# Mutations in a nanobody directed at sigma-70 region 4

Target, region 4 of sigma-70: MTSKEYLNQAYRLDKRIKADLEDVENLRALASSVSSPRFDIERVQTSRNHEASFVRSLTKIMDLEAKINDELTLLISLKEQMLEMISELENMDEQMVLRYRYLKNMTWEEIGRELHAGKTTIIRWHEKAIKNAVLPENPIWL

Starting nanobody (VHH, numbered sequentially along the chain): QVQLVESGGGLVQAGGSLRLSCAASGSISDFSYMGWYRQAPGKQRELVAAILDNGNIVYADSVKGRFTLSRDNAKNTVYLQMNSLKPEDTAVYYCNVSSYGSYWGQGTQVTVSS

Backbone model:
């Protein structure tokens, strides 16, 4: 695994967490829709069937929320380890490019504005930063 | 550089309430997440509640319905309202802010007596 692959894990996990949170919102909205007065009027289902469906929805939501808690805790640990790795770089421009890119998920253009440098310069600093970065001894893998 | 100042901890009877505050100083305008962790003696630090940059809030299962996380963007402050406190909630509570770095407060003790 390369330093770039290791650093990209934080972006992937952040996206996973946000997607899982959206799934929880959708499941809660669906559960509310099923138990609405319209459901009671238009369905021949027993209250036992409705109750069982509601319980299954709540169980899935609870499982997903537990997964999200674990994912966020892991993301925080990963970012702390990434920061230790980045802080070992001697060149401050290289450090800041990696921080903005991989801890803040900024685009090259946004990083250029923050560091007062052109996109080509930012990409060159990034290439040097990746070459100079040393993976931690026990890297967190997703 | 960001510095975090936590306040609001203390001793409270079971069933009581406390409000924790975490004020961030420095030039932190964008964050990936802000929130609270806690650590009881002999246990690992665990998530309590966090707010992400998209506004979504995550709570630990053990505190849902009892704790409420909120933020005052104008003051760069996050609050944790803790209601219906239990002896199990006894821990040191740490504020965490993640941005282009990771920042932790010094911790504030919360003790809930039975």
């Amino acid at each position: 695994m390369t330093s770039k692959e290791y650093l990209n894990q934080a972006y992937r996990l952040d996206k996973r967490i946000k997607a899982d949170l959206e799934d929880v919102e959708n499941l809660r909205a669906l559960a509310s829709s099923v138990s609405s007065p319209r459901f009671d009027i238009e369905r021949v289902q027993t209250s036992r069937n409705h109750e069982a469906s509601f319980v299954r929805s709540l169980t899935k939501i609870m499982d997903l929320e537990a997964k999200i808690n674990d994912e966020l805790t892991l993301l925080i640990s990963l970012k702390e380890q990434m920061l230790e790795m980045i802080s070992e770089l001697e060149n401050m421009d290289e450090q800041m490019v990696l921080r903005y890119r991989y801890l803040k998920n900024m685009t090259w253009e946004e990083i250029g504005r923050e560091l007062h440098a052109g996109k080509t310069t930012i990409i060159r600093w990034h290439e040097k930063a990746i070459k100079n970065a040393v993976l931690p001894e026990n890297p967190i893998w997703l | 550089q960001v510095q975090l100042v936590e306040s609001g901890g203390g001793l409270v009877q079971a069933g009581g309430s406390l409000r924790l505050s975490c004020a961030a100083s420095g030039s932190i305008s964008d964050f990936s997440y802000m929130g609270w962790y806690r650590q009881a003696p002999g246990k690992q630090r665990e998530l309590v509640a966090a707010i992400l940059d998209n506004g979504n809030i995550v709570y630990a299962d053990s505190v849902k319905g009892r704790f409420t996380l909120s933020r005052d963007n104008a003051k760069n402050t996050v609050y944790l309202q803790m209601n219906s406190l239990k002896p199990e909630d006894t821990a040191v509570y740490y504020c965490n802010v993640s941005s282009y770095g990771s920042y932790w407060g010094q911790g504030t003790q919360v003790t809930v007596s039975s």

All structures and binding effects described here were computed, not measured.

## Trial 1: G101R

In the presence of G101R, predicted binding appeared greatly diminished relative to the reference (the best design so far, here the starting nanobody). G101, in CDR3, had lain just within reach of target L83, R99 and L103. The mutant could not be placed reliably on the target, so its contacts offered no explanation.

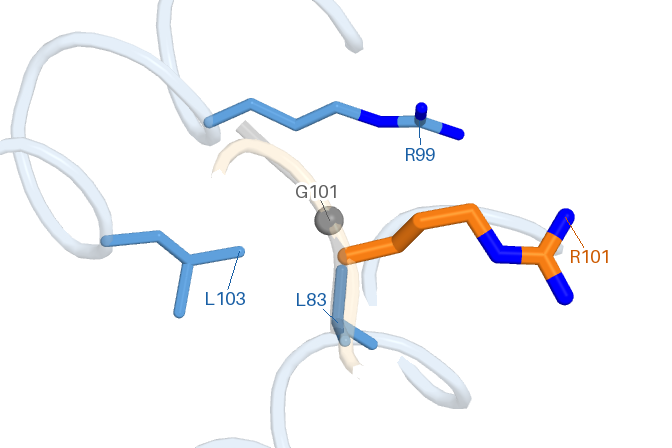
G101R near target L83, R99 and L103, with the old residue in gray, the new side chain in orange and target residues in blue. The close-ups each come from a single predicted structure, whose polar contacts are dashed; the text counts only contacts that most of the models share.

## Trial 2: Y59N

The Y59N variant was predicted to bind about as well as the reference. This CDR2 residue hydrogen-bonded to target N69 through its backbone both before and after mutation, which probably left the side chain free to vary. Y59 was retained.

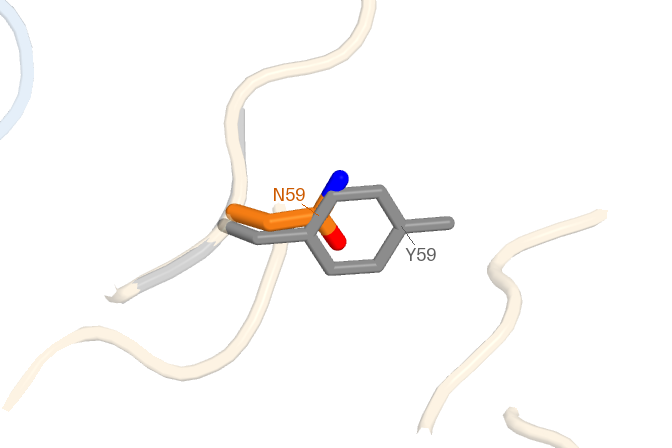
Y59N, with no target residue near enough to be drawn.

## Trial 3: S98F

Given S98F, the binder was expected to bind far better, and the variant became the reference. In CDR3, serine had only grazed target K79, whereas phenylalanine packed against target K79, E80, L83 and L103. The ring plausibly filled a space lined by the two leucines and the aliphatic stems of the charged residues. The pose also shifted: among other changes, binder L52 met target L72, binder Y33 gained a hydrogen bond to target E80, and binder Y37 lost its packing against target I76.

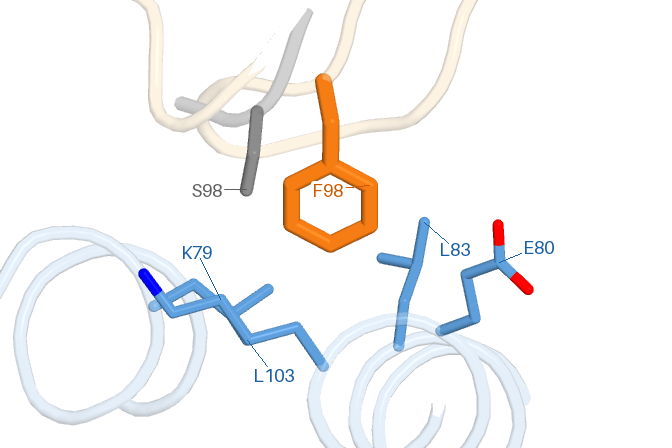
S98F with target K79, E80, L83 and L103.

## Trial 4: Y100E

For predicted binding, Y100E was beneficial, and it was carried forward with S98F. The binder's CDR3 tyrosine had rested against target M96, R99, Y100 and K104. Glutamate kept the packing against the last two and the backbone hydrogen bond to R99, while binder V58 and Y59 lost contacts with target N69. A negative charge near the target's basic R99 and K104 may have outweighed these losses, although no new salt bridge appeared.

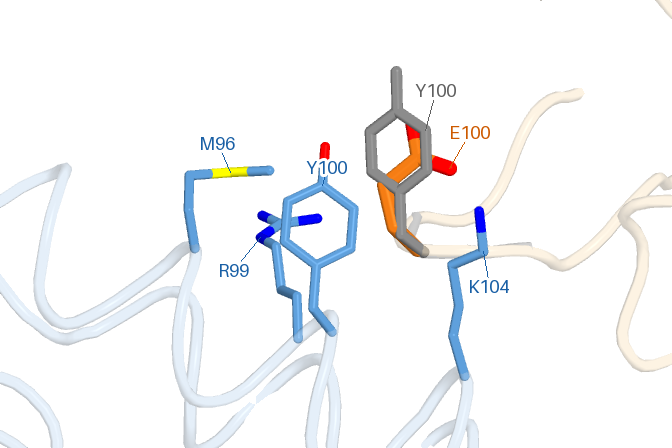
Binder Y100E with target M96, R99, Y100 and K104.

## Trial 5: F98T

With F98T present, modelled binding appeared sharply diminished. Threonine only brushed target K79, giving up the ring's packing there and against target E80, L83 and L103. Binder Y33 also lost its hydrogen bond to E80. Like the original serine, threonine was probably too small and polar for this site.

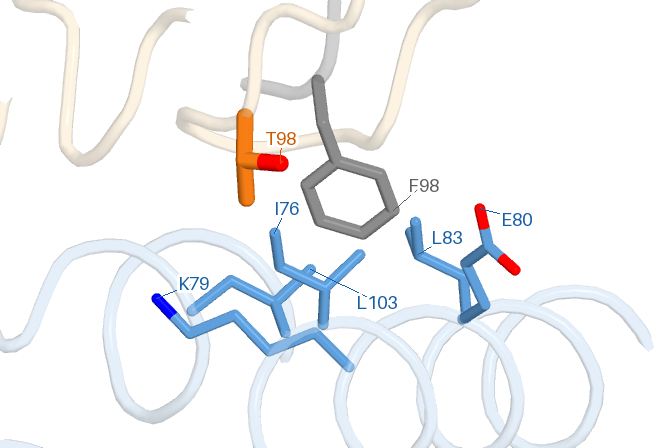
F98T with target I76, K79, E80, L83 and L103.

## Trial 6: E100R

The E100R variant was predicted to bind far less avidly than the reference. Arginine lost the backbone hydrogen bond to target R99 and the packing against target Y100 and K104, and the salt bridge from binder D30 to K104 disappeared. Glutamate thus outperformed both tyrosine and arginine, consistent with a basic patch that attracts negative charge and repels positive charge.

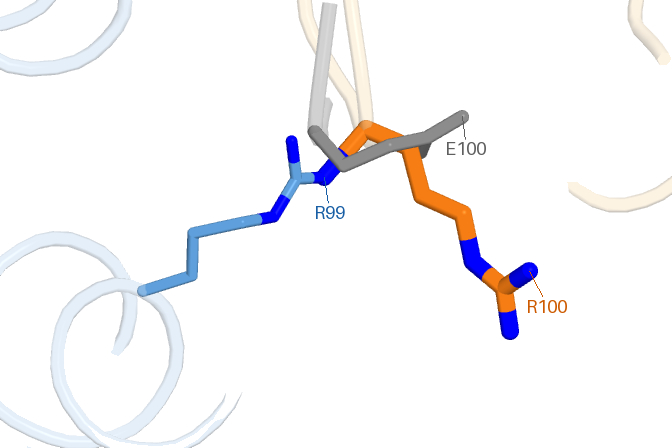
E100R beside target R99, with the old binder superimposed on the new pose.

## Trial 7: Y59F

Given Y59F, the binder was expected to bind much as before, and the reference stood. Both rings left position 59 in only marginal contact with target N69, suggesting that the tyrosine hydroxyl contributed little.

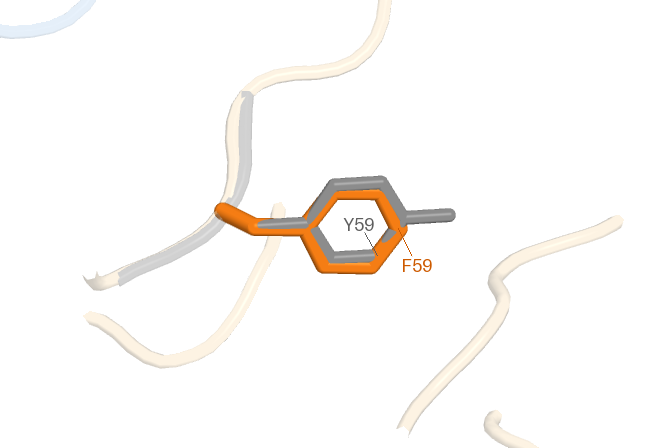
Y59F, with no target residue close enough to show.

## Trial 8: F98W

For computed binding, F98W was strongly detrimental. Phenylalanine had fitted against target K79, E80, L83 and L103, but tryptophan yielded no dependable model of the complex. The larger indole may have exceeded the available space, though there were no reliable contacts to confirm this.

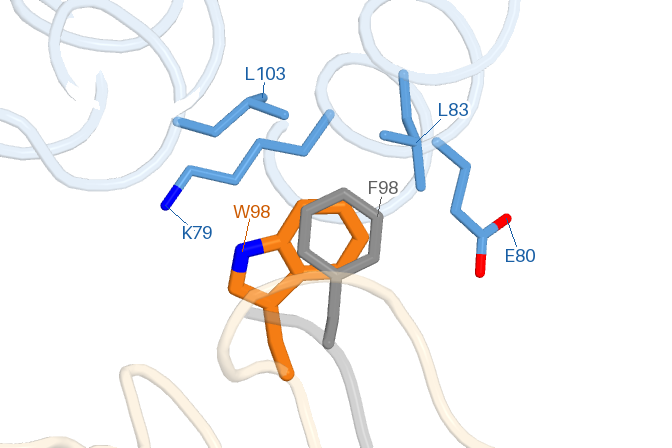
F98W with target K79, E80, L83 and L103.

## Trial 9: S99W

In the presence of S99W, predicted binding appeared greatly diminished. This CDR3 serine had skirted target L103 and K104. Tryptophan packed against K104, binder E100 gained a salt bridge to target R99, and binder V58 and Y59 regained contacts with target N69. These gains did not explain the decline, a reminder that added contacts need not improve a design.

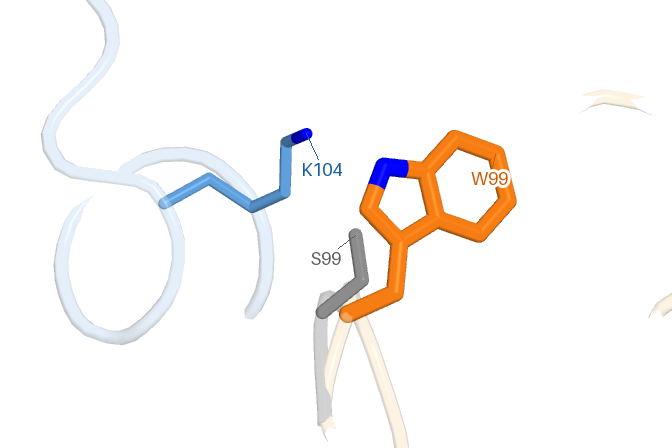
S99W beside target K104.

## Trial 10: S99Q

The S99Q variant was predicted to bind about as well as the reference and was not adopted. Like serine, glutamine made only glancing contact with target L103 and K104. K104 traded its salt bridge with binder D30 for a hydrogen bond with binder S29. Position 99 apparently tolerated a flexible polar side chain better than a bulky aromatic one.

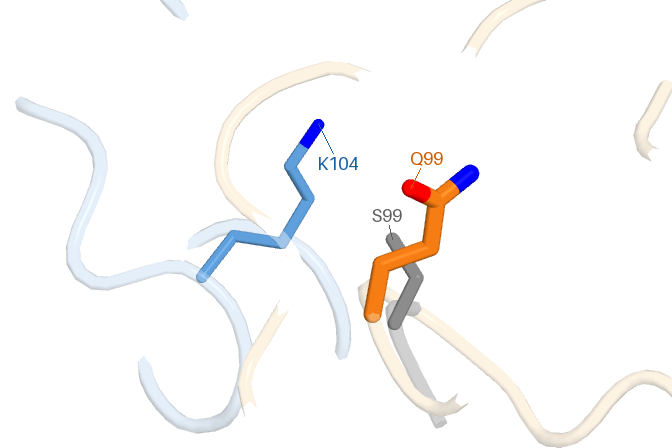
S99Q beside target K104.

## Trial 11: S102I

Given S102I, the binder was expected to bind far worse. The CDR3 serine had scarcely reached target L83, whereas isoleucine packed against target K79, E80 and L83, and the pose shifted. Binder R45 gained a salt bridge to E80, but binder Y33 and Y37 lost their hydrogen bonds to it, and binder D30 lost its salt bridge to target K104. Isoleucine may have crowded a surface already served by binder F98.

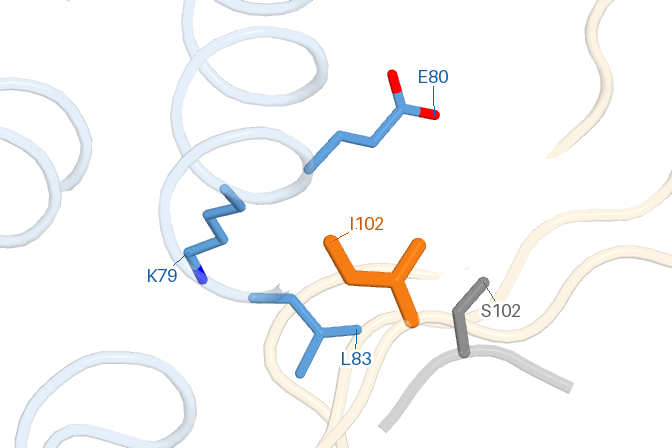
S102I with target K79, E80 and L83.

## Trial 12: G101L

For predicted binding, G101L was strongly detrimental. Leucine engaged target L83 and R99 no more than glycine had, and the neighboring binder E100 lost its backbone hydrogen bond to R99. Glycine, lacking a side chain, may permit a loop conformation that supports this bond.

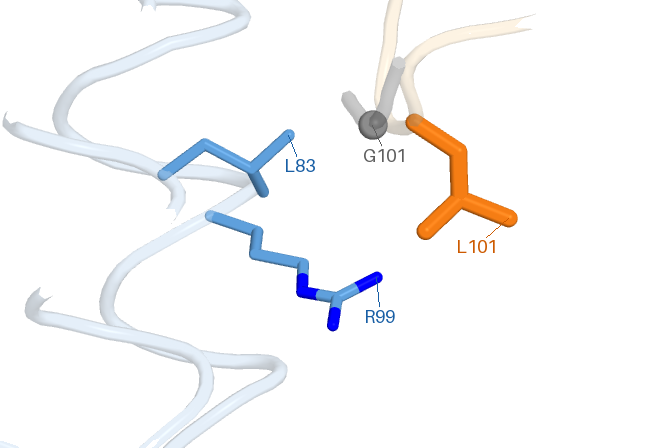
G101L with target L83 and R99.

## Trial 13: D30W

With D30W present, modelled binding appeared diminished. This CDR1 mutation replaced a salt bridge to target K104 with packing against target L103 and K104. The binder shifted, gaining a salt bridge from its D53 to target K18 but losing the hydrogen bonds from its Y33 and Y37 to target E80. The new contacts apparently did not make up for those lost.

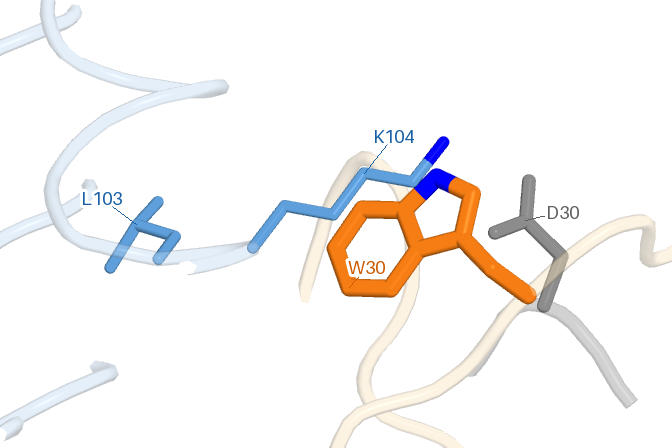
D30W with target L103 and K104.

## Trial 14: Y59W

The Y59W variant was expected to bind about as well as the reference, which was kept. Tryptophan turned a marginal contact with target N69 back into a backbone hydrogen bond, without evident benefit. As with asparagine and phenylalanine, the side chain seemed to matter little.

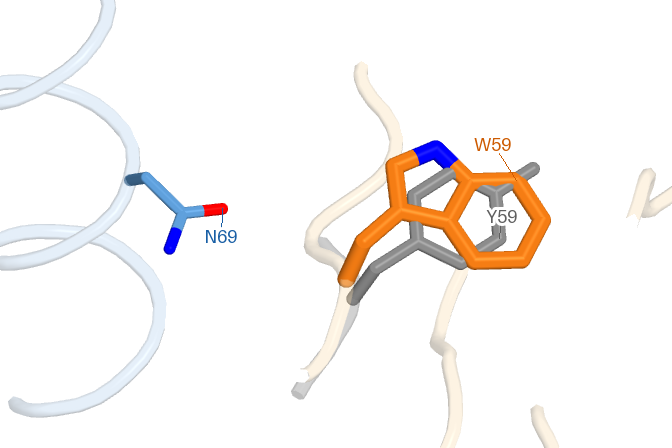
Y59W beside target N69.

## Trial 15: G101R

Given G101R, now on the S98F+Y100E background, the binder was predicted to bind worse. Where glycine had lightly contacted target L83 and R99, arginine brought a positive charge close to R99. Repulsion may have contributed, but the decline with uncharged leucine suggested that glycine's small size or backbone freedom also mattered.

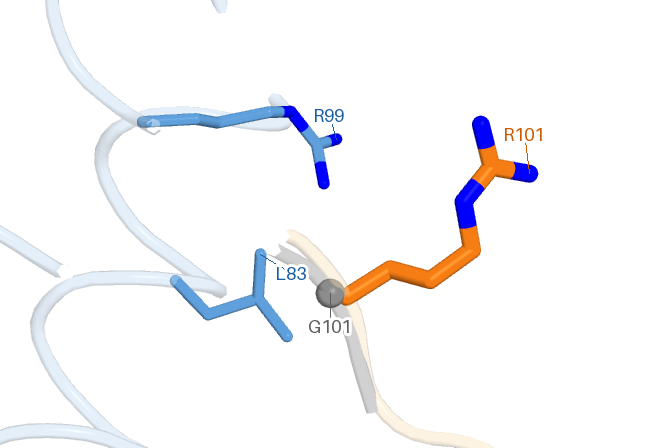
G101R with target L83 and R99.

## Trial 16: Y33F

For predicted binding, Y33F was beneficial, and the variant became the reference. The CDR1 tyrosine had packed against target I76 and hydrogen-bonded to target E80. Phenylalanine gave up that bond, kept the I76 contact and added packing against target K79. The hydroxyl may not have repaid the cost of shedding its water, particularly as binder Y37 also supplied a hydrogen bond to E80.

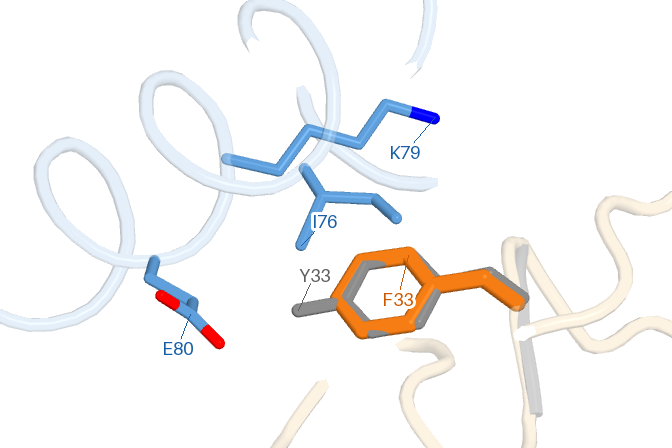
Y33F with target I76, K79 and E80.

## Final design and target preferences

The best design, Y33F+S98F+Y100E, had a confidently modelled interface and was predicted to bind far better than the starting nanobody.

Final sequence: QVQLVESGGGLVQAGGSLRLSCAASGSISDFSFMGWYRQAPGKQRELVAAILDNGNIVYADSVKGRFTLSRDNAKNTVYLQMNSLKPEDTAVYYCNVFSEGSYWGQGTQVTVSS

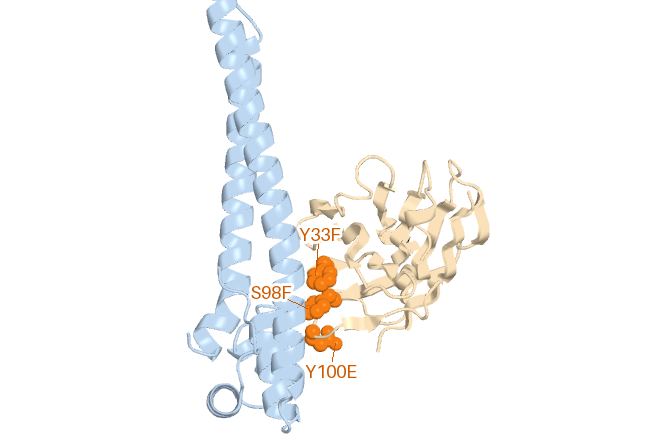
The final complex, with the target in pale blue, the binder in pale orange and the mutated side chains as orange spheres.

The predictions favored, above all, phenylalanine at binder position 98 against target K79, E80, L83 and L103; serine, threonine and tryptophan all fared far worse. They also favored phenylalanine at 33 against target I76 and K79, and glutamate at 100 near target R99 and K104. In support, binder S32 and Y37 hydrogen-bonded to target K79 and E80, respectively, while binder L52 and N56 packed around target L72, although none of these four was varied.

Elsewhere on the binder, the predictions favored keeping glycine at 101 and were indifferent to the substitutions tried at 59. They disfavored arginine at 100 or 101, beside the target's basic patch, as well as tryptophan at 30 or 99 and isoleucine at 102, even though these hydrophobic side chains added packing.